Reading the changes in an antibody modelled against a BON domain protein

The target is a BON domain-containing protein from an unclassified Rhizobium, possibly a single domain of it. The site is a helical face with a neighbouring strand and loops, and the binder is an antibody Fv. All structures and binding effects here come from computation, and none has been measured.

Target sequence: MVQLFQILTGHEDQCERGHSQSSMRAAIESALSADPDLDCTEITVTMLGQYAVLEGFAHSAGDIVRAMMIAEDVVGQGNVQSRMLRR

Starting antibody: VH: EVQLVESGGGLVQPGGSLRLSCAASGFTFSNYFMHWVRQAPGKGLEWVASIDGEGDSPSYADSVKGRFTISADTSKNTAYLQMNSLRAEDTAVYYCARDNWDLGSTGPQLYGMGYWGQGTLVTVSS VL: DIQMTQSPSSLSASVGDRVTITCRASQSINDYLAWYQQKPGKAPKLLIYSATSLQSGVPSRFSGSRSGTDFTLTISSLQPEDFATYYCQQIDSATRIYTFGQGTKVEIK

Predicted structure:
Amino acid sequence: MVQLFQILTGHEDQCERGHSQSSMRAAIESALSADPDLDCTEITVTMLGQYAVLEGFAHSAGDIVRAMMIAEDVVGQGNVQSRMLRR
Amino acid sequence: EVQLVESGGGLVQPGGSLRLSCAASGFTFSNYFMHWVRQAPGKGLEWVASIDGEGDSPSYADSVKGRFTISADTSKNTAYLQMNSLRAEDTAVYYCARDNWDLGSTGPQLYGMGYWGQGTLVTVSS
Amino acid sequence: DIQMTQSPSSLSASVGDRVTITCRASQSINDYLAWYQQKPGKAPKLLIYSATSLQSGVPSRFSGSRSGTDFTLTISSLQPEDFATYYCQQIDSATRIYTFGQGTKVEIK
């Protein structure tokens, strides 16, 4: 398994594509995917300069908090904004 | 204006039960976490439990897990703390507090309990 | 489990003094920390949220700062109404467990 990109085409429960993006977006996506208690499949990460915006849907208020804290651990305090809704 | 009014405190015997209520007004209840924080006489603050205004995300201090249940009734703008198997060490003033972060707003997460009720006294004694 | 060490446990100061109170976390907590003031017989009052942000209605002589796992509340010029007990409070990001420091009583000298 030397090259694994493109193997995951159509992966439904993965919030990270597993391929290279901007370093900060990719780091946030990897961190969200690595959390075993978070379903991040409907969470989208968008970079606006040095800010990250988390958009989309989470299953609970606790998941929104969890996703925000994970992203803040990557990009730092005050550099993450929420536009997530519960569904 | 944001208001939080606790009720339901009183004197109860060890092993007994009591239900506290926190009636909230002046904000969109479903968008905020609510907290219960207690203070034993002469002691510091101790967090007890938290829940969001839709009731989907409770959390508890280890000292109360299995004995206390937090809940929220969105239609009544009220958080509840059901306290079972009460012990002398549960004697305290119980405060209700609202988190600063509006889950429905755009922006960064805010970390702090910005609004507090007056507290209700629970005394667990034979 | 994240432990909070708040220091000092008490201090005496005069009106006009600069006062600093410190909370140290046993591991990184980002800016997941708040500062509260409590007067006898009253509910706590939030002073600083998110480690450094001043709550609405709180005088600007209060400020919060962070250096690594050390968090500091500063009162730049102590006023008579500032004699109270101060608490830090943090949240564990993984478990959503909140922890208060033991408190610092600020008394008139």
């Amino acid at each position: 398994m030397v090259q694994l990109f493109q193997i995951l085409t159509g992966h439904e429960d993965q919030c990270e594509r597993g391929h290279s993006q901007s370093s900060m977006r990719a780091a946030i996506e990897s961190a969200l995917s690595a959390d075993p208690d978070l379903d991040c499949t409907e969470i989208t990460v968008t970079m606006l300069g040095q800010y990250a915006v988390l958009e989309g849907f989470a299953h609970s208020a606790g998941d929104i908090v969890r996703a925000m804290m994970i992203a803040e651990d990557v990009v730092g305090q005050g550099n993450v904004q929420s536009r997530m809704l519960r569904r | 204006e944001v208001q939080l009014v606790e009720s339901g405190g009183g004197l109860v015997q060890p092993g007994g039960s009591l239900r506290l209520s926190c009636a909230a007004s002046g904000f969109t209840f479903s968008n905020y976490f609510m907290h219960w924080v207690r203070q034993a006489p002469g002691k510091g603050l101790e967090w007890v439990a938290s829940i969001d205004g839709e009731g989907d995300s409770p959390s508890y201090a280890d000292s109360v897990k299995g004995r206390f249940t937090i809940s929220a009734d969105t239609s009544k703008n009220t958080a509840y703390l059901q306290m079972n198997s009460l012990r002398a060490e549960d004697t305290a003033v119980y405060y209700c507090a609202r988190d600063n972060w509006d889950l429905g707003s755009t922006g960064p997460q805010l970390y702090g309990m910005g609004y507090w009720g007056q507290g209700t006294l629970v005394t667990v004694s034979s | 489990d994240i432990q909070m060490t708040q220091s000092p446990s008490s201090l005496s100061a005069s009106v006009g003094d600069r006062v600093t109170i410190t909370c140290r976390a046993s591991q990184s907590i980002n800016d997941y920390l708040a500062w509260y003031q409590q007067k006898p017989g009253k509910a706590p009052k939030l002073l600083i949220y998110s480690a450094t942000s001043l709550q609405s209605g709180v005088p600007s002589r209060f400020s919060g700062s962070r250096s690594g796992t050390d968090f500091t509340l500063t009162i730049s010029s102590l006023q008579p109404e500032d004699f109270a007990t101060y608490y830090c409070q943090q949240i564990d990001s993984a478990t959503r467990i909140y922890t208060f420091g033991q408190g610092t009583k600020v008394e008139i000298k």

Residues are numbered sequentially along each chain. The target helix presents hydrophobic A61, I64, V65, M68 and M69, followed by acidic E72 and D73, while S60, Q77 and R86 lie in loops. The heavy chain meets the region around A61 and R86 and reaches along the helix, and the light chain lies mainly around M69, E72 and Q77. Each mutant is compared with the parent sequence, meaning the best design so far.

What does light-chain D92→K do in CDR-L3? Predicted affinity decreases, and the parent sequence stays. The aspartate has no stable contact, whereas the lysine forms a salt bridge with target D73. However, light-chain D31 and S93 and heavy-chain L103 all lose packing, which may outweigh the new charge pair.

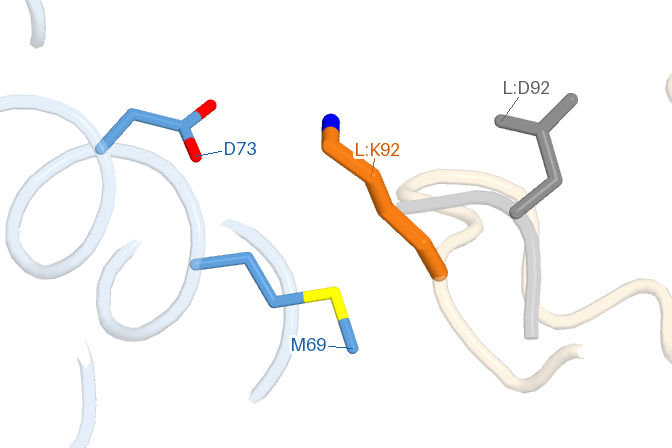
Light-chain D92→K near target M69 and D73, with the old side chain in gray, the new one in orange and target residues in blue. Dashes in these pictures mark polar contacts in a single prediction; the text counts only contacts that most of the models share.

How does light-chain D31→F, in CDR-L1, fare? Computed binding goes up, and this mutant becomes the parent sequence. The aspartate rests against target Q77, while the phenylalanine covers both Q77 and E72. Light-chain Y32 also switches its hydrogen bond from target E72 to D73. The gain plausibly comes from adding a broad ring and removing a negative charge beside an acidic patch.

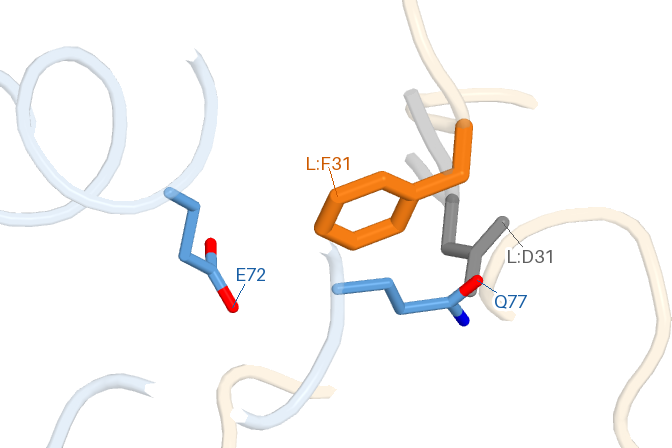
Light-chain D31→F with target E72 and Q77.

What follows from heavy-chain N100→E in CDR-H3? Predicted affinity increases, so the change is carried forward. Neither side chain holds a lasting contact with the target. Heavy-chain T106 gains contact with target S82 and heavy-chain Q109 leaves M68, which hints at a loop adjustment, but the contacts do not really explain the result.

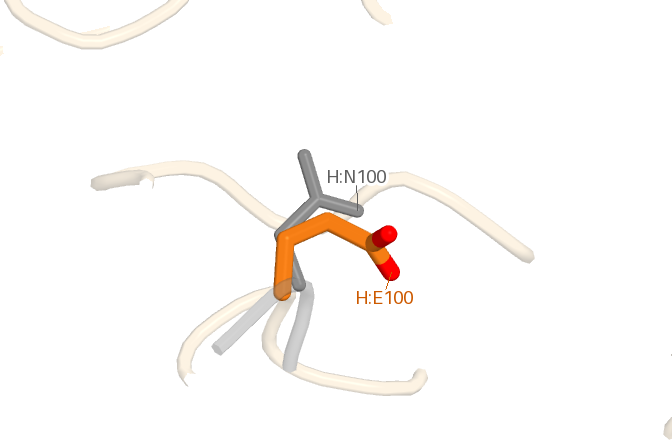
Heavy-chain N100→E, with no target residue close enough to be drawn.

What is the effect of light-chain S50→G in CDR-L2? It is predicted to be very harmful and is dropped. The serine only grazes target Q77, and the glycine makes a backbone hydrogen bond to it, so the contacts offer no explanation. Glycine's extra flexibility is one possible cost.

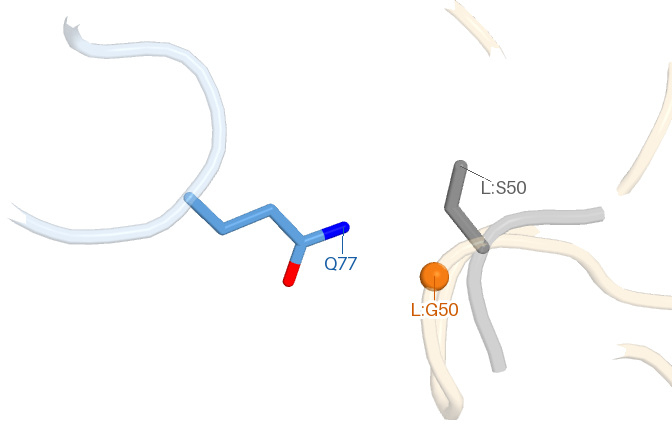
Light-chain S50→G beside target Q77.

And light-chain Y32→S, in CDR-L1? Computed binding goes down sharply, leaving the parent sequence in place. The tyrosine lies against target M69 and hydrogen bonds to both the M69 backbone and D73. Serine merely brushes M69. It still has a hydroxyl, but probably lacks the reach and surface that the ring provides.

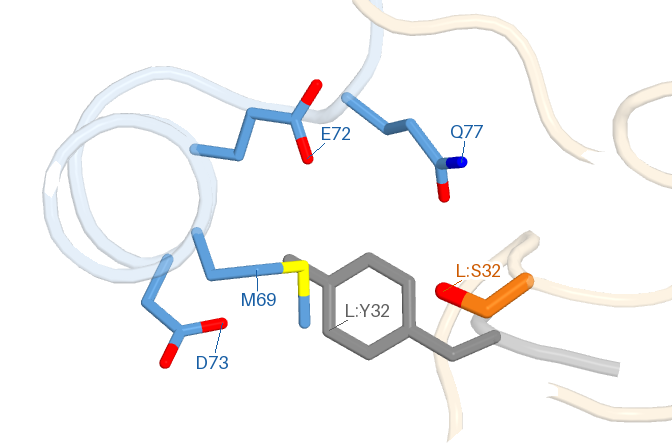
Light-chain Y32→S among target M69, E72, D73 and Q77.

What happens with heavy-chain D56→I in CDR-H2? By the model, this mutant is far less likely to bind, and it is set aside. The aspartate sits against target S60, hydrogen bonds to the A61 backbone and forms a salt bridge with R86. Isoleucine can supply neither polar interaction, which may be why the antibody cannot be placed reliably.

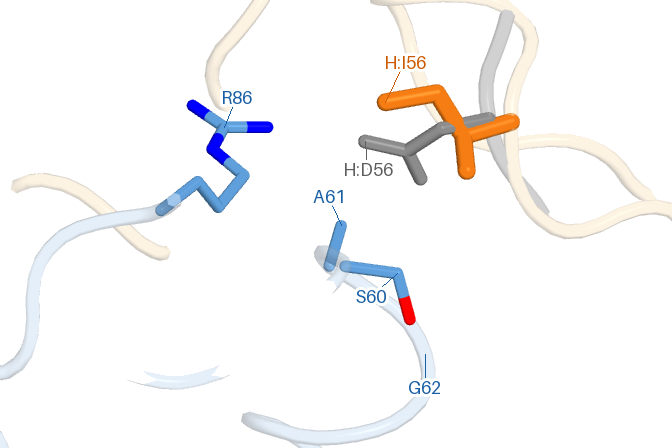
Heavy-chain D56→I with target S60, A61, G62 and R86.

How does heavy-chain S30→K, in CDR-H1, compare? It is predicted to be harmless but no real help, so the parent sequence stays. Both residues hydrogen bond to target R86 through their backbone, which probably explains why the side chain matters little.

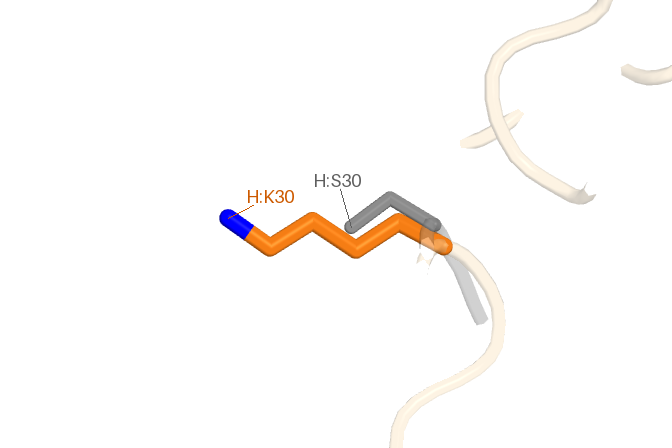
Heavy-chain S30→K, with no target residue near enough to appear.

What comes of heavy-chain W101→A/P108→G together with light-chain F31→N? Predicted affinity decreases greatly, and none of the changes is kept. In the parent sequence, the CDR-H3 tryptophan covers target V65, M68 and M69, the proline meets G78, and the phenylalanine covers E72 and Q77. The mutant has no dependable modelled position. Losing so much hydrophobic surface may be the cause, but no single change can be blamed.

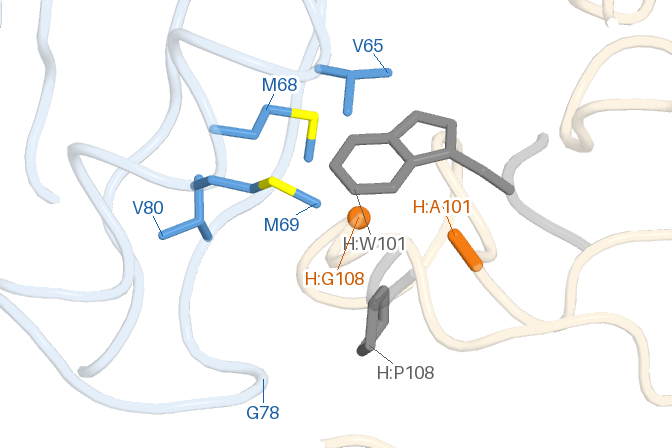
Heavy-chain W101→A/P108→G with target V65, M68, M69, G78 and V80.

What does heavy-chain D56→E do? Computed binding goes down steeply, and the aspartate stays. Glutamate still touches target S60, but loses both the hydrogen bond to the A61 backbone and the salt bridge with R86. Since the charge is unchanged, the extra methylene seems to put the carboxylate in the wrong place.

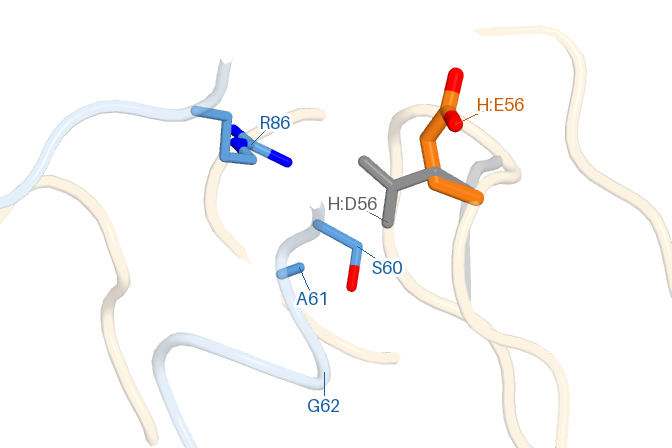
Heavy-chain D56→E near target S60, A61, G62 and R86.

How does heavy-chain D56→L turn out? This change is predicted to be very harmful and is discarded. The model finds no trustworthy arrangement for the complex. Leucine resembles aspartate in shape but has no carboxylate to offer target A61 or R86, suggesting that the position needs both the chemistry and the length of aspartate.

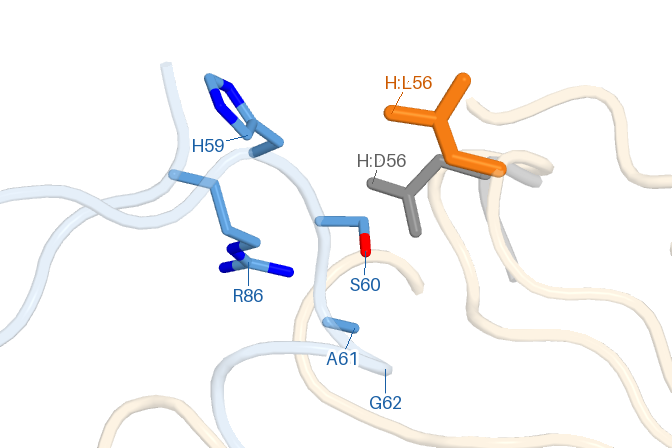
Heavy-chain D56→L with target H59, S60, A61, G62 and R86.

What about heavy-chain S30→R/L103→D with light-chain F31→Y? The mutant is much less likely to bind, by the model, and is not kept. In the parent sequence, the serine backbone bonds to target R86, the CDR-H3 leucine lies against A61 and I64, and the phenylalanine meets E72 and Q77. The mutant cannot be positioned with confidence. Putting a charge against hydrophobic A61 and I64 is a plausible cause, though it is not tested alone.

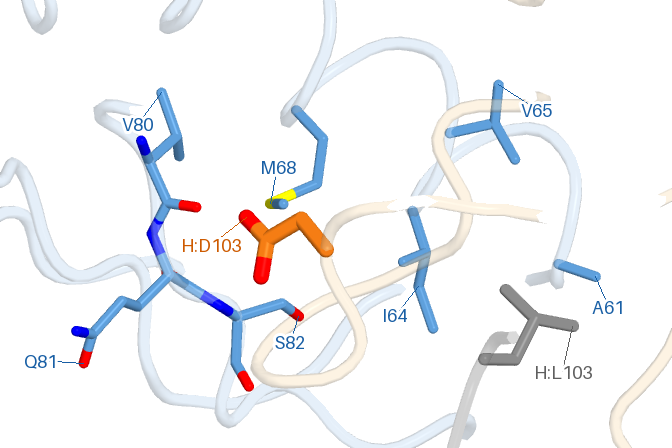
Heavy-chain L103→D, laid onto the earlier design's pose, near target A61, I64, V65 and M68.

What results from heavy-chain W101→Q with light-chain I91→L/D92→K? Predicted affinity increases, and all three changes enter the parent sequence. The glutamine only skims target V65 and M68, which the tryptophan covered, and the leucine makes less contact with M69 than the isoleucine did. The lysine now rests on M69, where the aspartate had no stable contact. Heavy-chain Q109 also regains target M68, and light-chain A94 settles against R66.

These contacts do not clearly account for the gain, and no one change can take the credit. Light-chain D92→K alone lowers predicted affinity in the starting antibody, so its effect may depend on its neighbours.

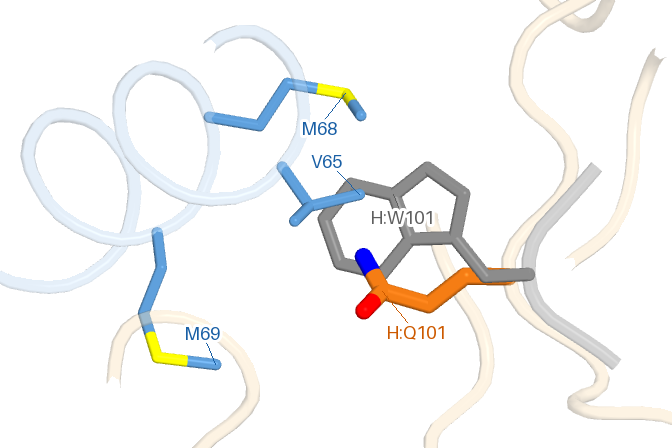
Heavy-chain W101→Q with target V65, M68 and M69.

How does heavy-chain S30→I/E54→I/P108→Q perform? Computed binding goes down, so the parent sequence stands. Position 30 keeps its backbone bond to target R86, and the glutamine makes fuller contact with G78 than the proline did. In CDR-H2, the isoleucine at 54 still touches R86 but cannot form the glutamate's salt bridge. That loss is the likeliest cause, although the changes are not separated.

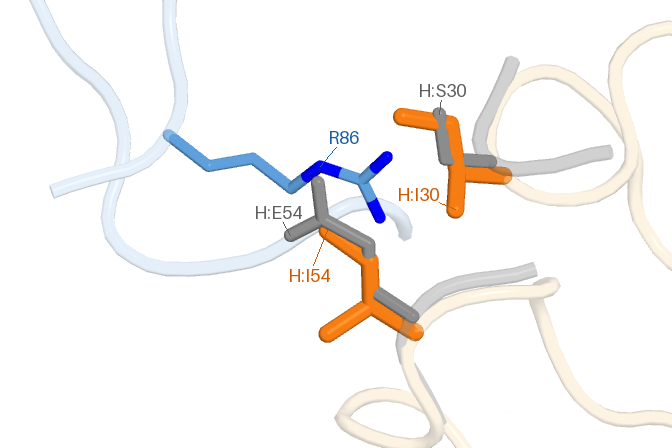
Heavy-chain S30→I/E54→I beside target R86.

What does heavy-chain S30→G do? Predicted affinity is essentially unchanged, and the serine is retained. Glycine makes the same backbone hydrogen bond to target R86, consistent with a contact that needs no side chain.

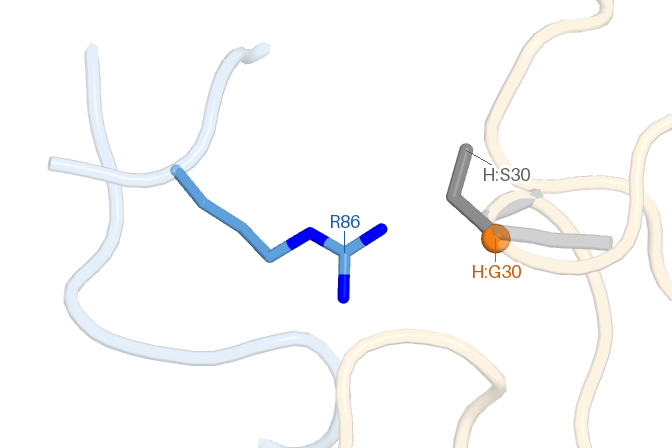
Heavy-chain S30→G with target R86.

How does heavy-chain D56→L behave in the current parent sequence? It is again predicted to be very harmful and is rejected. This time the complex can be modelled, but the leucine holds none of the aspartate's contacts with target S60, A61 and R86. Heavy-chain D52 also loses its salt bridge to R86, and heavy-chain S57 its bond to the A61 backbone. The aspartate therefore appears to steady its neighbours too.

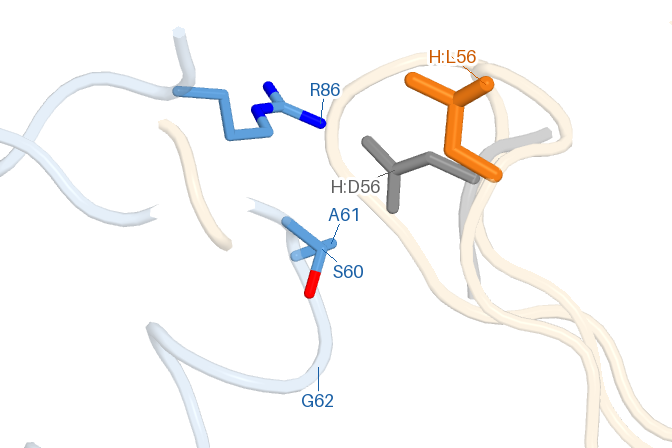
Heavy-chain D56→L near target S60, A61, G62 and R86.

What happens with heavy-chain D56→G and light-chain Y32→F/A94→P? By the model, the mutant is less likely to bind, and the parent sequence stays. The antibody shifts on the target, and the glycine keeps only a faint contact with S60. The phenylalanine still lies against M69 and D73 but lacks the hydrogen bond to D73. In CDR-L3, the proline gives up the alanine's backbone bond to R66 and its packing against R66 and M69, and only grazes target D35. Each change removes a hydrogen bond, so any of them could contribute.

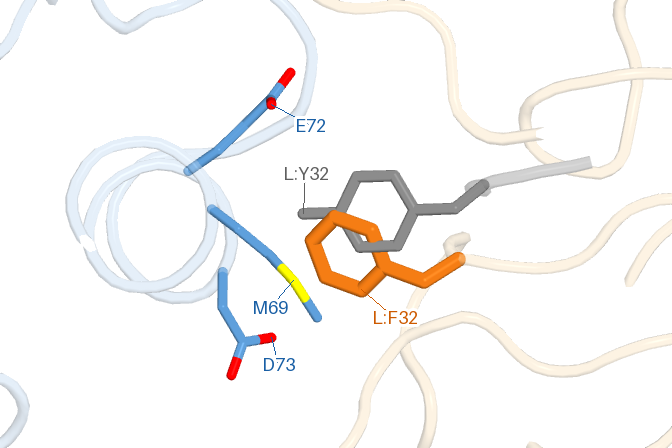
Light-chain Y32→F with target M69, E72 and D73.

The best design overall carries heavy-chain N100→E/W101→Q and light-chain D31→F/I91→L/D92→K. Its predicted affinity is far higher than that of the starting antibody, and its interface is modelled with confidence.

Final antibody: VH: EVQLVESGGGLVQPGGSLRLSCAASGFTFSNYFMHWVRQAPGKGLEWVASIDGEGDSPSYADSVKGRFTISADTSKNTAYLQMNSLRAEDTAVYYCARDEQDLGSTGPQLYGMGYWGQGTLVTVSS VL: DIQMTQSPSSLSASVGDRVTITCRASQSINFYLAWYQQKPGKAPKLLIYSATSLQSGVPSRFSGSRSGTDFTLTISSLQPEDFATYYCQQLKSATRIYTFGQGTKVEIK

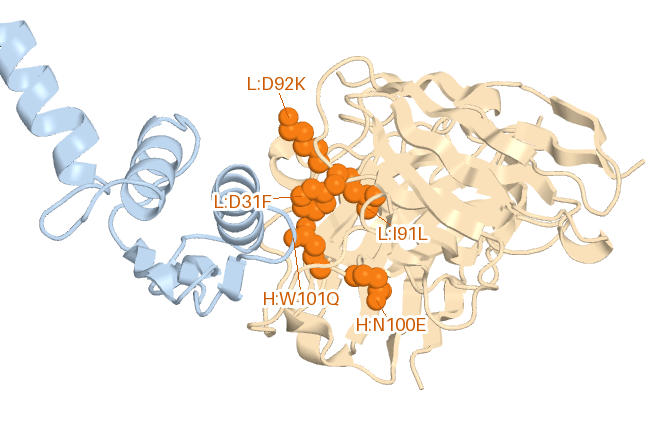
The whole final complex, with the target in pale blue, the antibody in pale orange and the side chains that differ from the start as orange spheres.

At one end of this site, the predictions favor an acidic cluster of heavy-chain D52, E54 and D56 around target R86. Aspartate at 56 has the strongest support, since it also bonds to the A61 backbone and even glutamate cannot stand in for it. Heavy-chain position 30 contributes through its backbone and tolerates lysine or glycine.

Along the helix, the favored design sets heavy-chain F33 and L103 against the hydrophobic patch of target A61, I64 and V65, and heavy-chain Y111 against M69 and E72. Light-chain A94 holds target R66, while heavy-chain position 101 need not be aromatic in the final combination. At the acidic end, the predictions favor phenylalanine at light-chain 31 and tyrosine at 32, which provide broad surfaces and a hydrogen bond to target D73.

The models argue against replacing heavy-chain D56, shrinking light-chain Y32 to serine or putting glycine at light-chain 50. More tentatively, they also disfavor a charge at heavy-chain 103 and the loss of the acid at heavy-chain 54.